# Nanobody replacements against a Sutterellaceae UPF0033 protein

The starting design was a nanobody (VHH) directed at a UPF0033 domain-containing protein from Sutterellaceae. All structures and binding effects here are model predictions, which experiments might not bear out.

Target sequence, possibly one domain of the protein: MLDLRGMACPLPVLRTKKALAKKAAGDVVEVLTDDPHAVPDIRLFCEQSGHILVAQEMQADGKTTKHVVKHRP

Starting nanobody, numbered sequentially rather than by an antibody scheme: QVQLVESGGSLVQPGGSLRLSCAASGRTSSIEAIGWFRQAPGKEREFVAAIILDIGLINYADSAKGRFTLSRDNTKNTVYLQMNSLKPDDTAVYYCAAFEDDESDSYSYDNAYWGQGTQVTVSS

Predicted complex (target, then binder):
Amino acid sequence: MLDLRGMACPLPVLRTKKALAKKAAGDVVEVLTDDPHAVPDIRLFCEQSGHILVAQEMQADGKTTKHVVKHRP
Amino acid sequence: QVQLVESGGSLVQPGGSLRLSCAASGRTSSIEAIGWFRQAPGKEREFVAAIILDIGLINYADSAKGRFTLSRDNTKNTVYLQMNSLKPDDTAVYYCAAFEDDESDSYSYDNAYWGQGTQVTVSS
């Protein structure tokens, strides 16, 4: 679980990218963000990098999004 | 280390345009992202735009979308911010920042390299 709440652009993408660089193909990283712009930013990052965006789920507090990202094959 | 030099800041009228440059030098091979930030007097520094160099991903702040365009030269050591349709609210010192890939550290604004800034003033 990577907690990136309180961080704004470009940090959520950079930290997610670094966490995935330490993983193997098929590994999953879960990321928490509360910057609304992180949602489209992480989606675009996955599209361009080839990592699989499994889910983006708003959490119960109505502010936090959990991103589930699977390392590309 | 990495040195950043901003240039291109000027006094312009509302509706005008400016192109800012950020030239990076030194140990630039580990730079993963370069961004533009700004700080108006009495305000917090705010994000404007950034590029993640290896994948070419560009993110814009809502205040910049549609008016500002970030680009880079072929060497990727210099990034530009083309600012169109400038408004008085865009008045600020504009800073360039470089985010280095460090195996032991997480990215943060505190770990970034910052330039000295270039003044943009939009007034009639």

The nanobody sat across a target loop carrying C9 and P10 and two helical stretches. Framework F47 and CDR2 A50 met the loop. CDR2 I52 covered target V13, L14 and K17, while I55, L57 and N59 reached the stretch bearing D41, L44 and F45. In CDR3, F99 rested on target P10, L11 and L14, Y107 lay along L14, R15 and K18, and Y109 hydrogen-bonded to the C9 backbone. Binder E32 and D54 formed salt bridges with target K17, and D101 formed one with K18.

Each mutant was built on the baseline, the best design up to that point. All replacements were in the nanobody.

## 1. Positions 55 and 109

Relative to the baseline, I to V at position 55 with Y to P at position 109 weakened the predicted association. The shorter V55 only grazed target F45, and P109 lost both the tyrosine's hydrogen bond to C9 and its contact with L11. Either loss could have been responsible, and the pair was dropped.

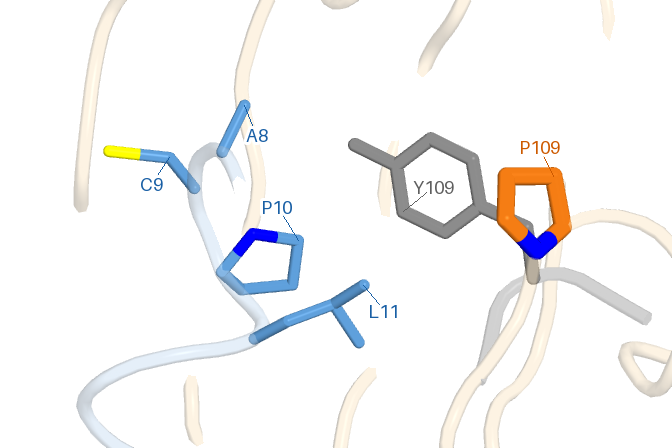
Y to P at position 109 near target A8, C9, P10 and L11, with the old side chain gray, the new one orange and target residues blue. Only one of the repeated predictions is pictured each time, with dashes for its possible hydrogen bonds; a bond that most other predictions lack is treated as absent in the text.

## 2. Position 103

The mutant with E to P at position 103 was predicted to bind about as well as the baseline. E103 in CDR3 had only brushed target K18, and proline made no lasting contact, so there was probably little to lose. E103 stayed.

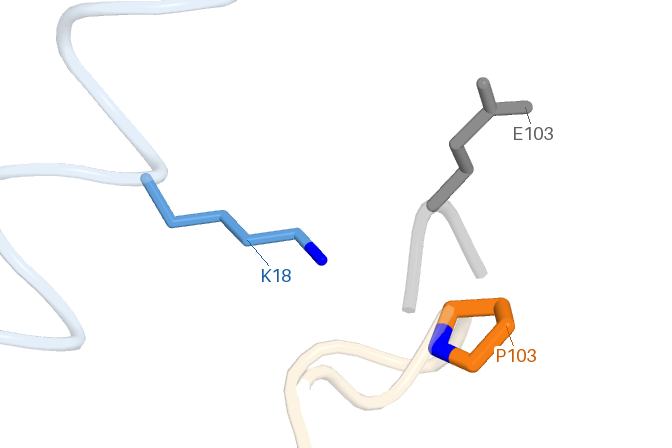
E to P at position 103, with target K18.

## 3. Position 59

For this binder, N to D at position 59 was binding-neutral in the model. D59 still lay against target D41, now bringing two negative charges together, and binder I52 lost contact with K17. The contacts did not explain why this went unpenalized. N59 was retained.

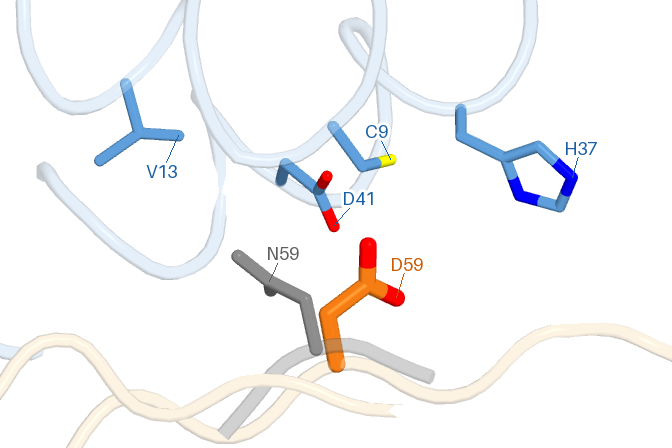
N to D at position 59, with target C9, V13, H37 and D41.

## 4. Position 99

Replacing F with L at position 99 weakened the predicted association. The ring had covered target P10, L11 and L14, whereas leucine only skimmed the last two. This nonpolar patch apparently needed a broader side chain, and F99 stayed.

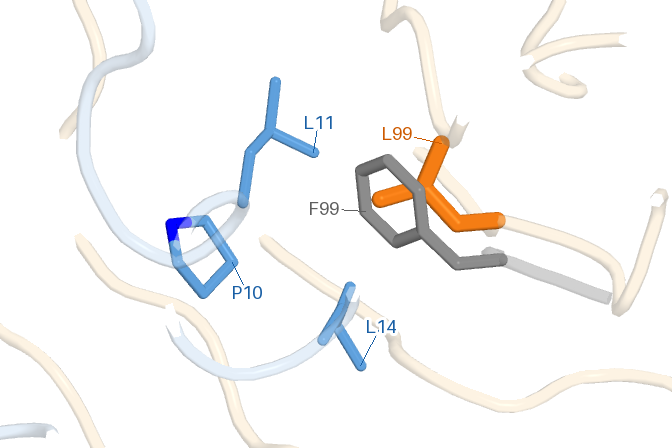
F to L at position 99, with target P10, L11 and L14.

## 5. Position 99

The mutant with F to P at position 99 was expected to bind less avidly than the baseline. Of the three target residues under the ring, proline reached only L11, and binder Y109 lost its hydrogen bond to C9. A new salt bridge from binder D105 to target K22 seemingly could not offset the lost coverage. Proline was discarded.

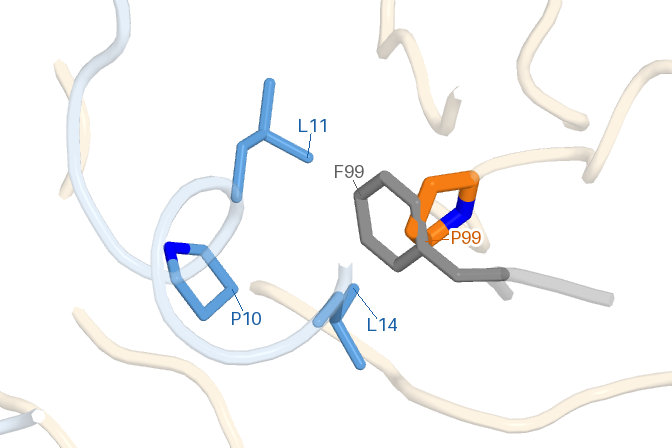
F to P at position 99, with target P10, L11 and L14.

## 6. Position 52

Changing I to N at position 52 hindered predicted binding. Asparagine stayed against target K17 but gave up V13 and L14, probably because a polar amide suited those hydrocarbon side chains poorly. I52 was kept.

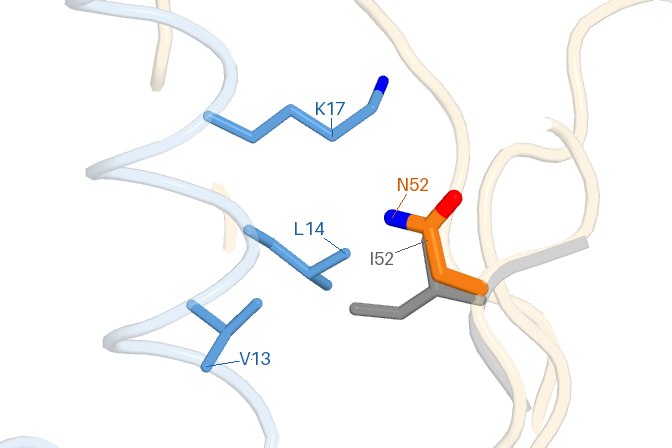
I to N at position 52, with target V13, L14 and K17.

## 7. Position 54

Relative to the baseline, D to V at position 54 greatly strengthened the predicted association. The salt bridge to target K17 disappeared, and valine made only glancing contact with L14, K17 and Q48.

The interface rearranged around it. Binder A33 and I52 took over target P10 from A50, I52 left L14 and K17, and F47 reached H37. The gain probably came from this new seating rather than from valine's own contacts. This mutant became the baseline.

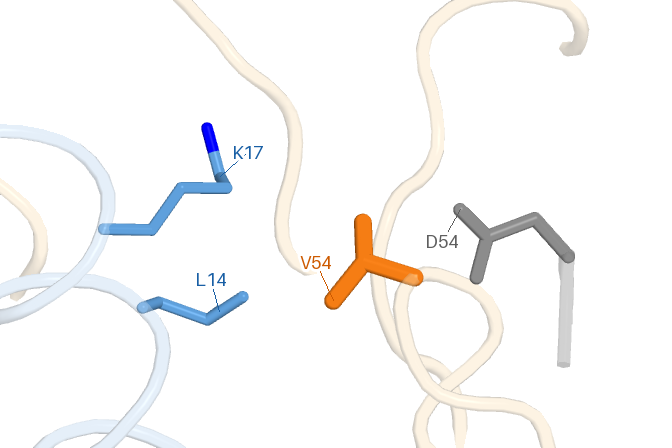
D to V at position 54 near target L14 and K17, with the old binder laid onto the new pose.

## 8. Positions 52 and 107

The mutant combining I to F at position 52 with Y to D at position 107 was predicted to bind far less avidly than the baseline. It had no reliable placement on the target, so its contacts could not be read. I52 had fitted against target C9, P10 and V13, and Y107 had spanned L14, R15 and K18. Crowding at the first site or loss of the ring at the second were both plausible causes. Neither replacement was kept.

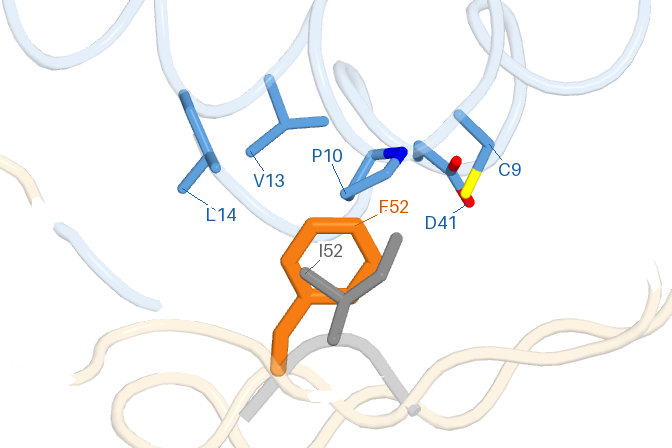
I to F at position 52, with target C9, P10, V13, L14 and D41.

## 9. Positions 54 and 109

Together, V to Q at position 54 and Y to M at position 109 severely hindered predicted binding. Q54 hydrogen-bonded to target K17, while M109 kept the L11 contact but lost the bond to C9. The seating slipped toward the original, with binder A33 and I52 leaving P10 for L14 and F47 releasing H37. This mutant alone could not separate the two effects, and it was dropped.

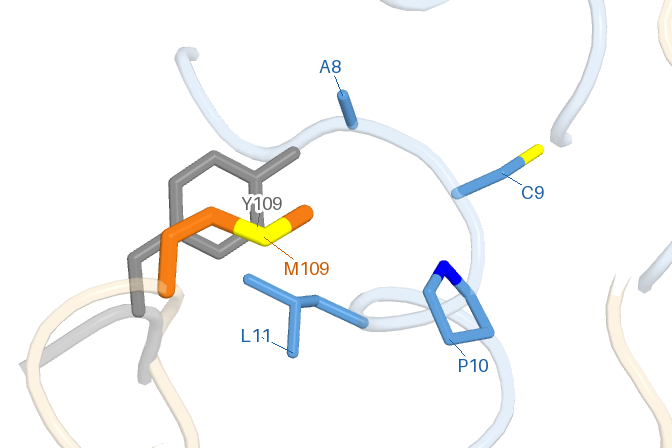
Y to M at position 109, with target A8, C9, P10 and L11.

## 10. Position 109

Replacing Y with T at position 109 left the predicted association essentially unaltered. Threonine lost the hydrogen bond to target C9 and hardly reached L11, while binder I55 gained contact with Q48. The tyrosine thus seemed dispensable, which cast suspicion on Q54 in the previous mutant. Y109 remained in the baseline.

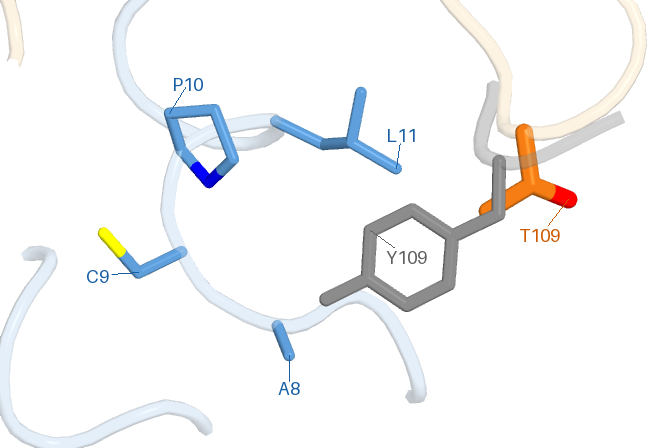
Y to T at position 109, with target A8, C9, P10 and L11.

## 11. Position 52

The mutant with I to L at position 52 was expected to bind about as well as the baseline. Leucine kept target C9 and P10 and traded V13 for D41, suggesting that either aliphatic shape could fill this space. I52 stayed.

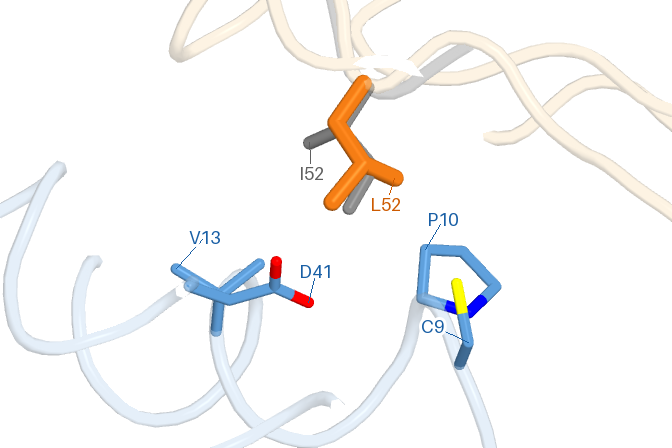
I to L at position 52, with target C9, P10, V13 and D41.

## 12. Positions 57 and 101

For this binder, L to M at position 57 with D to Y at position 101 helped predicted binding. The flexible methionine kept target L44 and exchanged D41 for P40, a more natural partner for a nonpolar side chain. Y101 gave up the salt bridge to K18 without a lasting contact in its place, and binder V54 settled against K17. Neither replacement could be credited alone, and both entered the baseline.

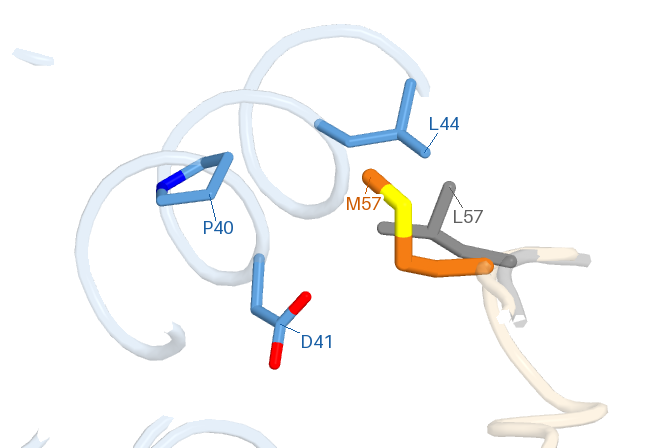
L to M at position 57, with target P40, D41 and L44.

## 13. Position 54

Reverting V to D at position 54 greatly weakened the predicted association. The salt bridge to target K17 returned, and so did the earlier seating: binder A33 and I52 moved from P10 to L14, and F47 lost H37. Pairing with K17 appeared to hold the nanobody in a poorer position. V54 was kept.

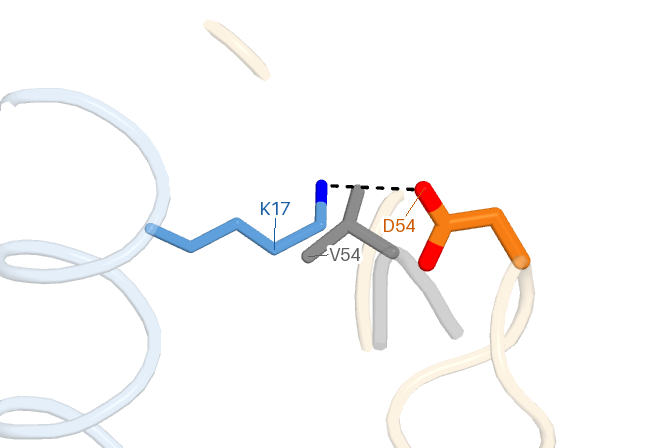
V to D at position 54 near target K17, with the old binder laid onto the new pose.

## 14. Position 106

The mutant with S to D at position 106 was predicted to bind more avidly than the baseline. Serine had only skirted target R15 and K18, whereas aspartate lay against R15 and formed a salt bridge with it. This charge pair probably helped because it came without displacing other contacts. D106 joined the baseline.

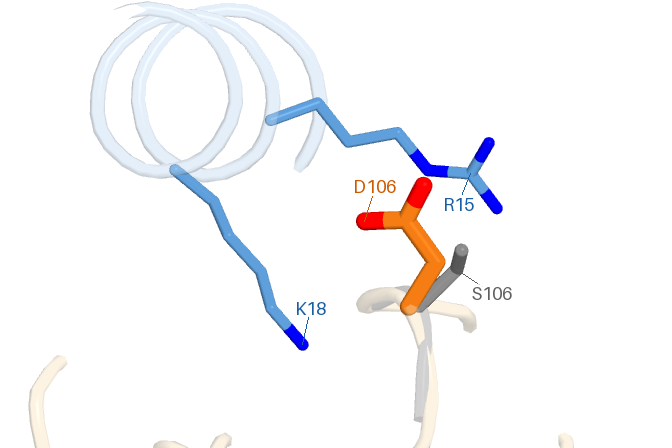
S to D at position 106, with target R15 and K18.

## 15. Position 55

Changing I to Y at position 55 severely hindered predicted binding. Isoleucine had nestled against target D41, L44 and F45, with a backbone hydrogen bond to Q48. Tyrosine lost that bond and lay against K17, F45, Q48 and S49 instead, while binder A33 left P10 and F47 left H37. The ring was probably too bulky for the favored seating, and I55 stayed.

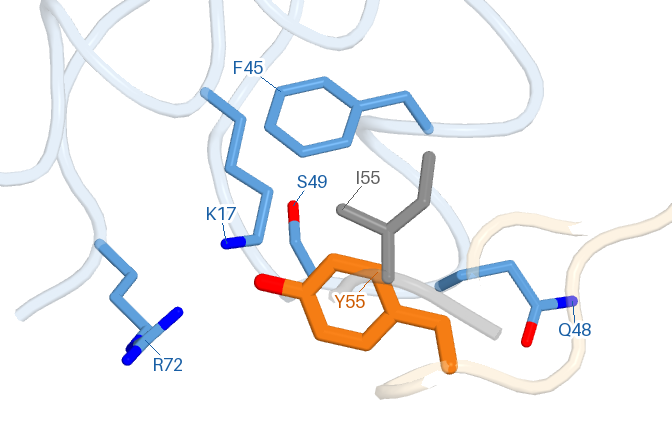
I to Y at position 55 near target K17, F45, Q48, S49 and R72, with the old binder laid onto the new pose.

## 16. Position 101

Relative to the baseline, Y to I at position 101 greatly weakened the predicted association. In this baseline the tyrosine rested against target K18, whereas isoleucine only brushed K17. A ring can lie along a lysine side chain, which may have mattered, though the contacts did not fully explain so large a drop. Y101 was retained.

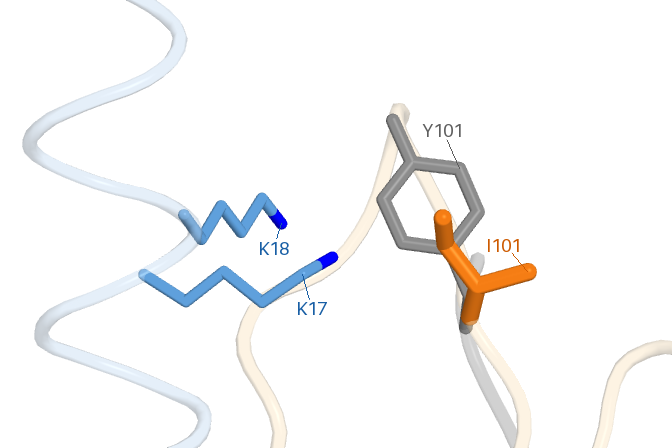
Y to I at position 101, with target K17 and K18.

## 17. Position 54

The mutant with V to Q at position 54 was expected to bind far less avidly than the baseline. Glutamine hydrogen-bonded to target K17, binder A33 and I52 returned to L14, and F47 lost H37. This echoed mutant 9 without any replacement at 109. Even an uncharged polar partner for K17 seemed to favor the poorer seating, so V54 stayed.

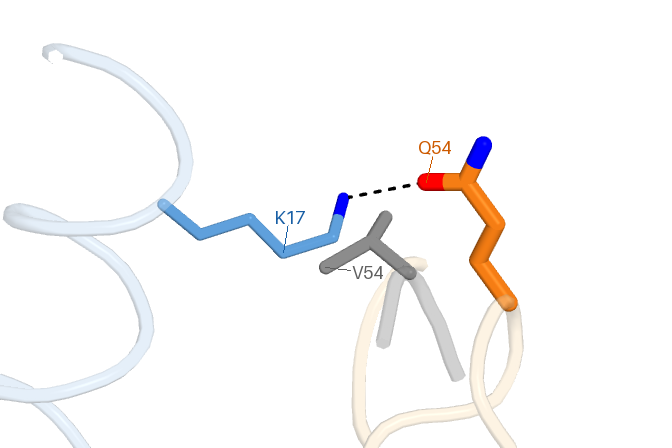
V to Q at position 54 near target K17, with the old binder laid onto the new pose.

## 18. Position 108

For this binder, S to D at position 108 was binding-neutral in the model. Serine had lightly touched target L11 and R15. Aspartate only grazed R15, forming no salt bridge, and binder Y109 lost its hydrogen bond to C9. Merely placing an acid near the arginine was apparently not enough, and S108 stayed.

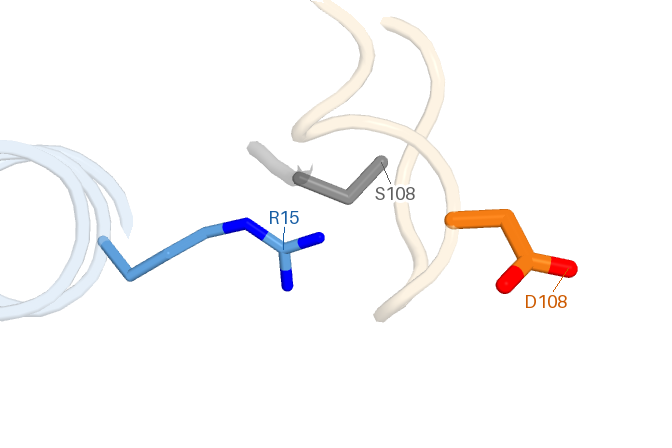
S to D at position 108 near target R15, with the old binder laid onto the new pose.

## The resulting design

The best design was mutant 14, carrying D to V at position 54, L to M at position 57, D to Y at position 101 and S to D at position 106. It was predicted to bind far better than the start, with a confidently modelled interface.

Final sequence: QVQLVESGGSLVQPGGSLRLSCAASGRTSSIEAIGWFRQAPGKEREFVAAIILVIGMINYADSAKGRFTLSRDNTKNTVYLQMNSLKPDDTAVYYCAAFEYDESDDYSYDNAYWGQGTQVTVSS

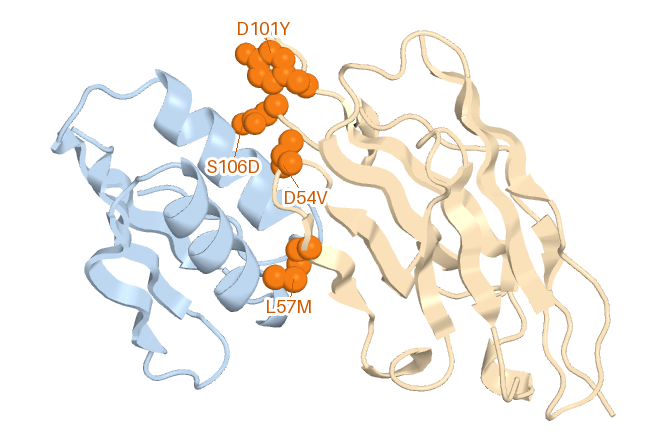
The whole final complex, with the target pale blue, the binder pale orange and side chains that differ from the start as orange spheres.

## What the target wants from a binder

The predictions favored nonpolar coverage of the target's loop and adjoining helices. That meant phenylalanine at binder position 99 over P10, L11 and L14, and isoleucine or leucine at 52 against C9 and P10. They favored isoleucine at 55 beside L44 and F45, with M57 against P40 and L44, although methionine was never tested alone. Valine at 54 mattered most clearly, apparently by allowing the seating in which A33 met target P10 and F47 met H37.

Along the target's basic helix, the model favored aspartate at 106 paired with R15 and tyrosine at 101 against K18. Y107 also spanned this surface, though its own contribution was not isolated. Positions 59, 103, 108 and 109 each tolerated a replacement.

The predictions argued against aspartate or glutamine at 54, despite their bonds to K17. They also disfavored leucine or proline at 99, asparagine at 52, tyrosine at 55 and isoleucine at 101. A new polar bond appeared worthwhile only when it left the favored seating intact.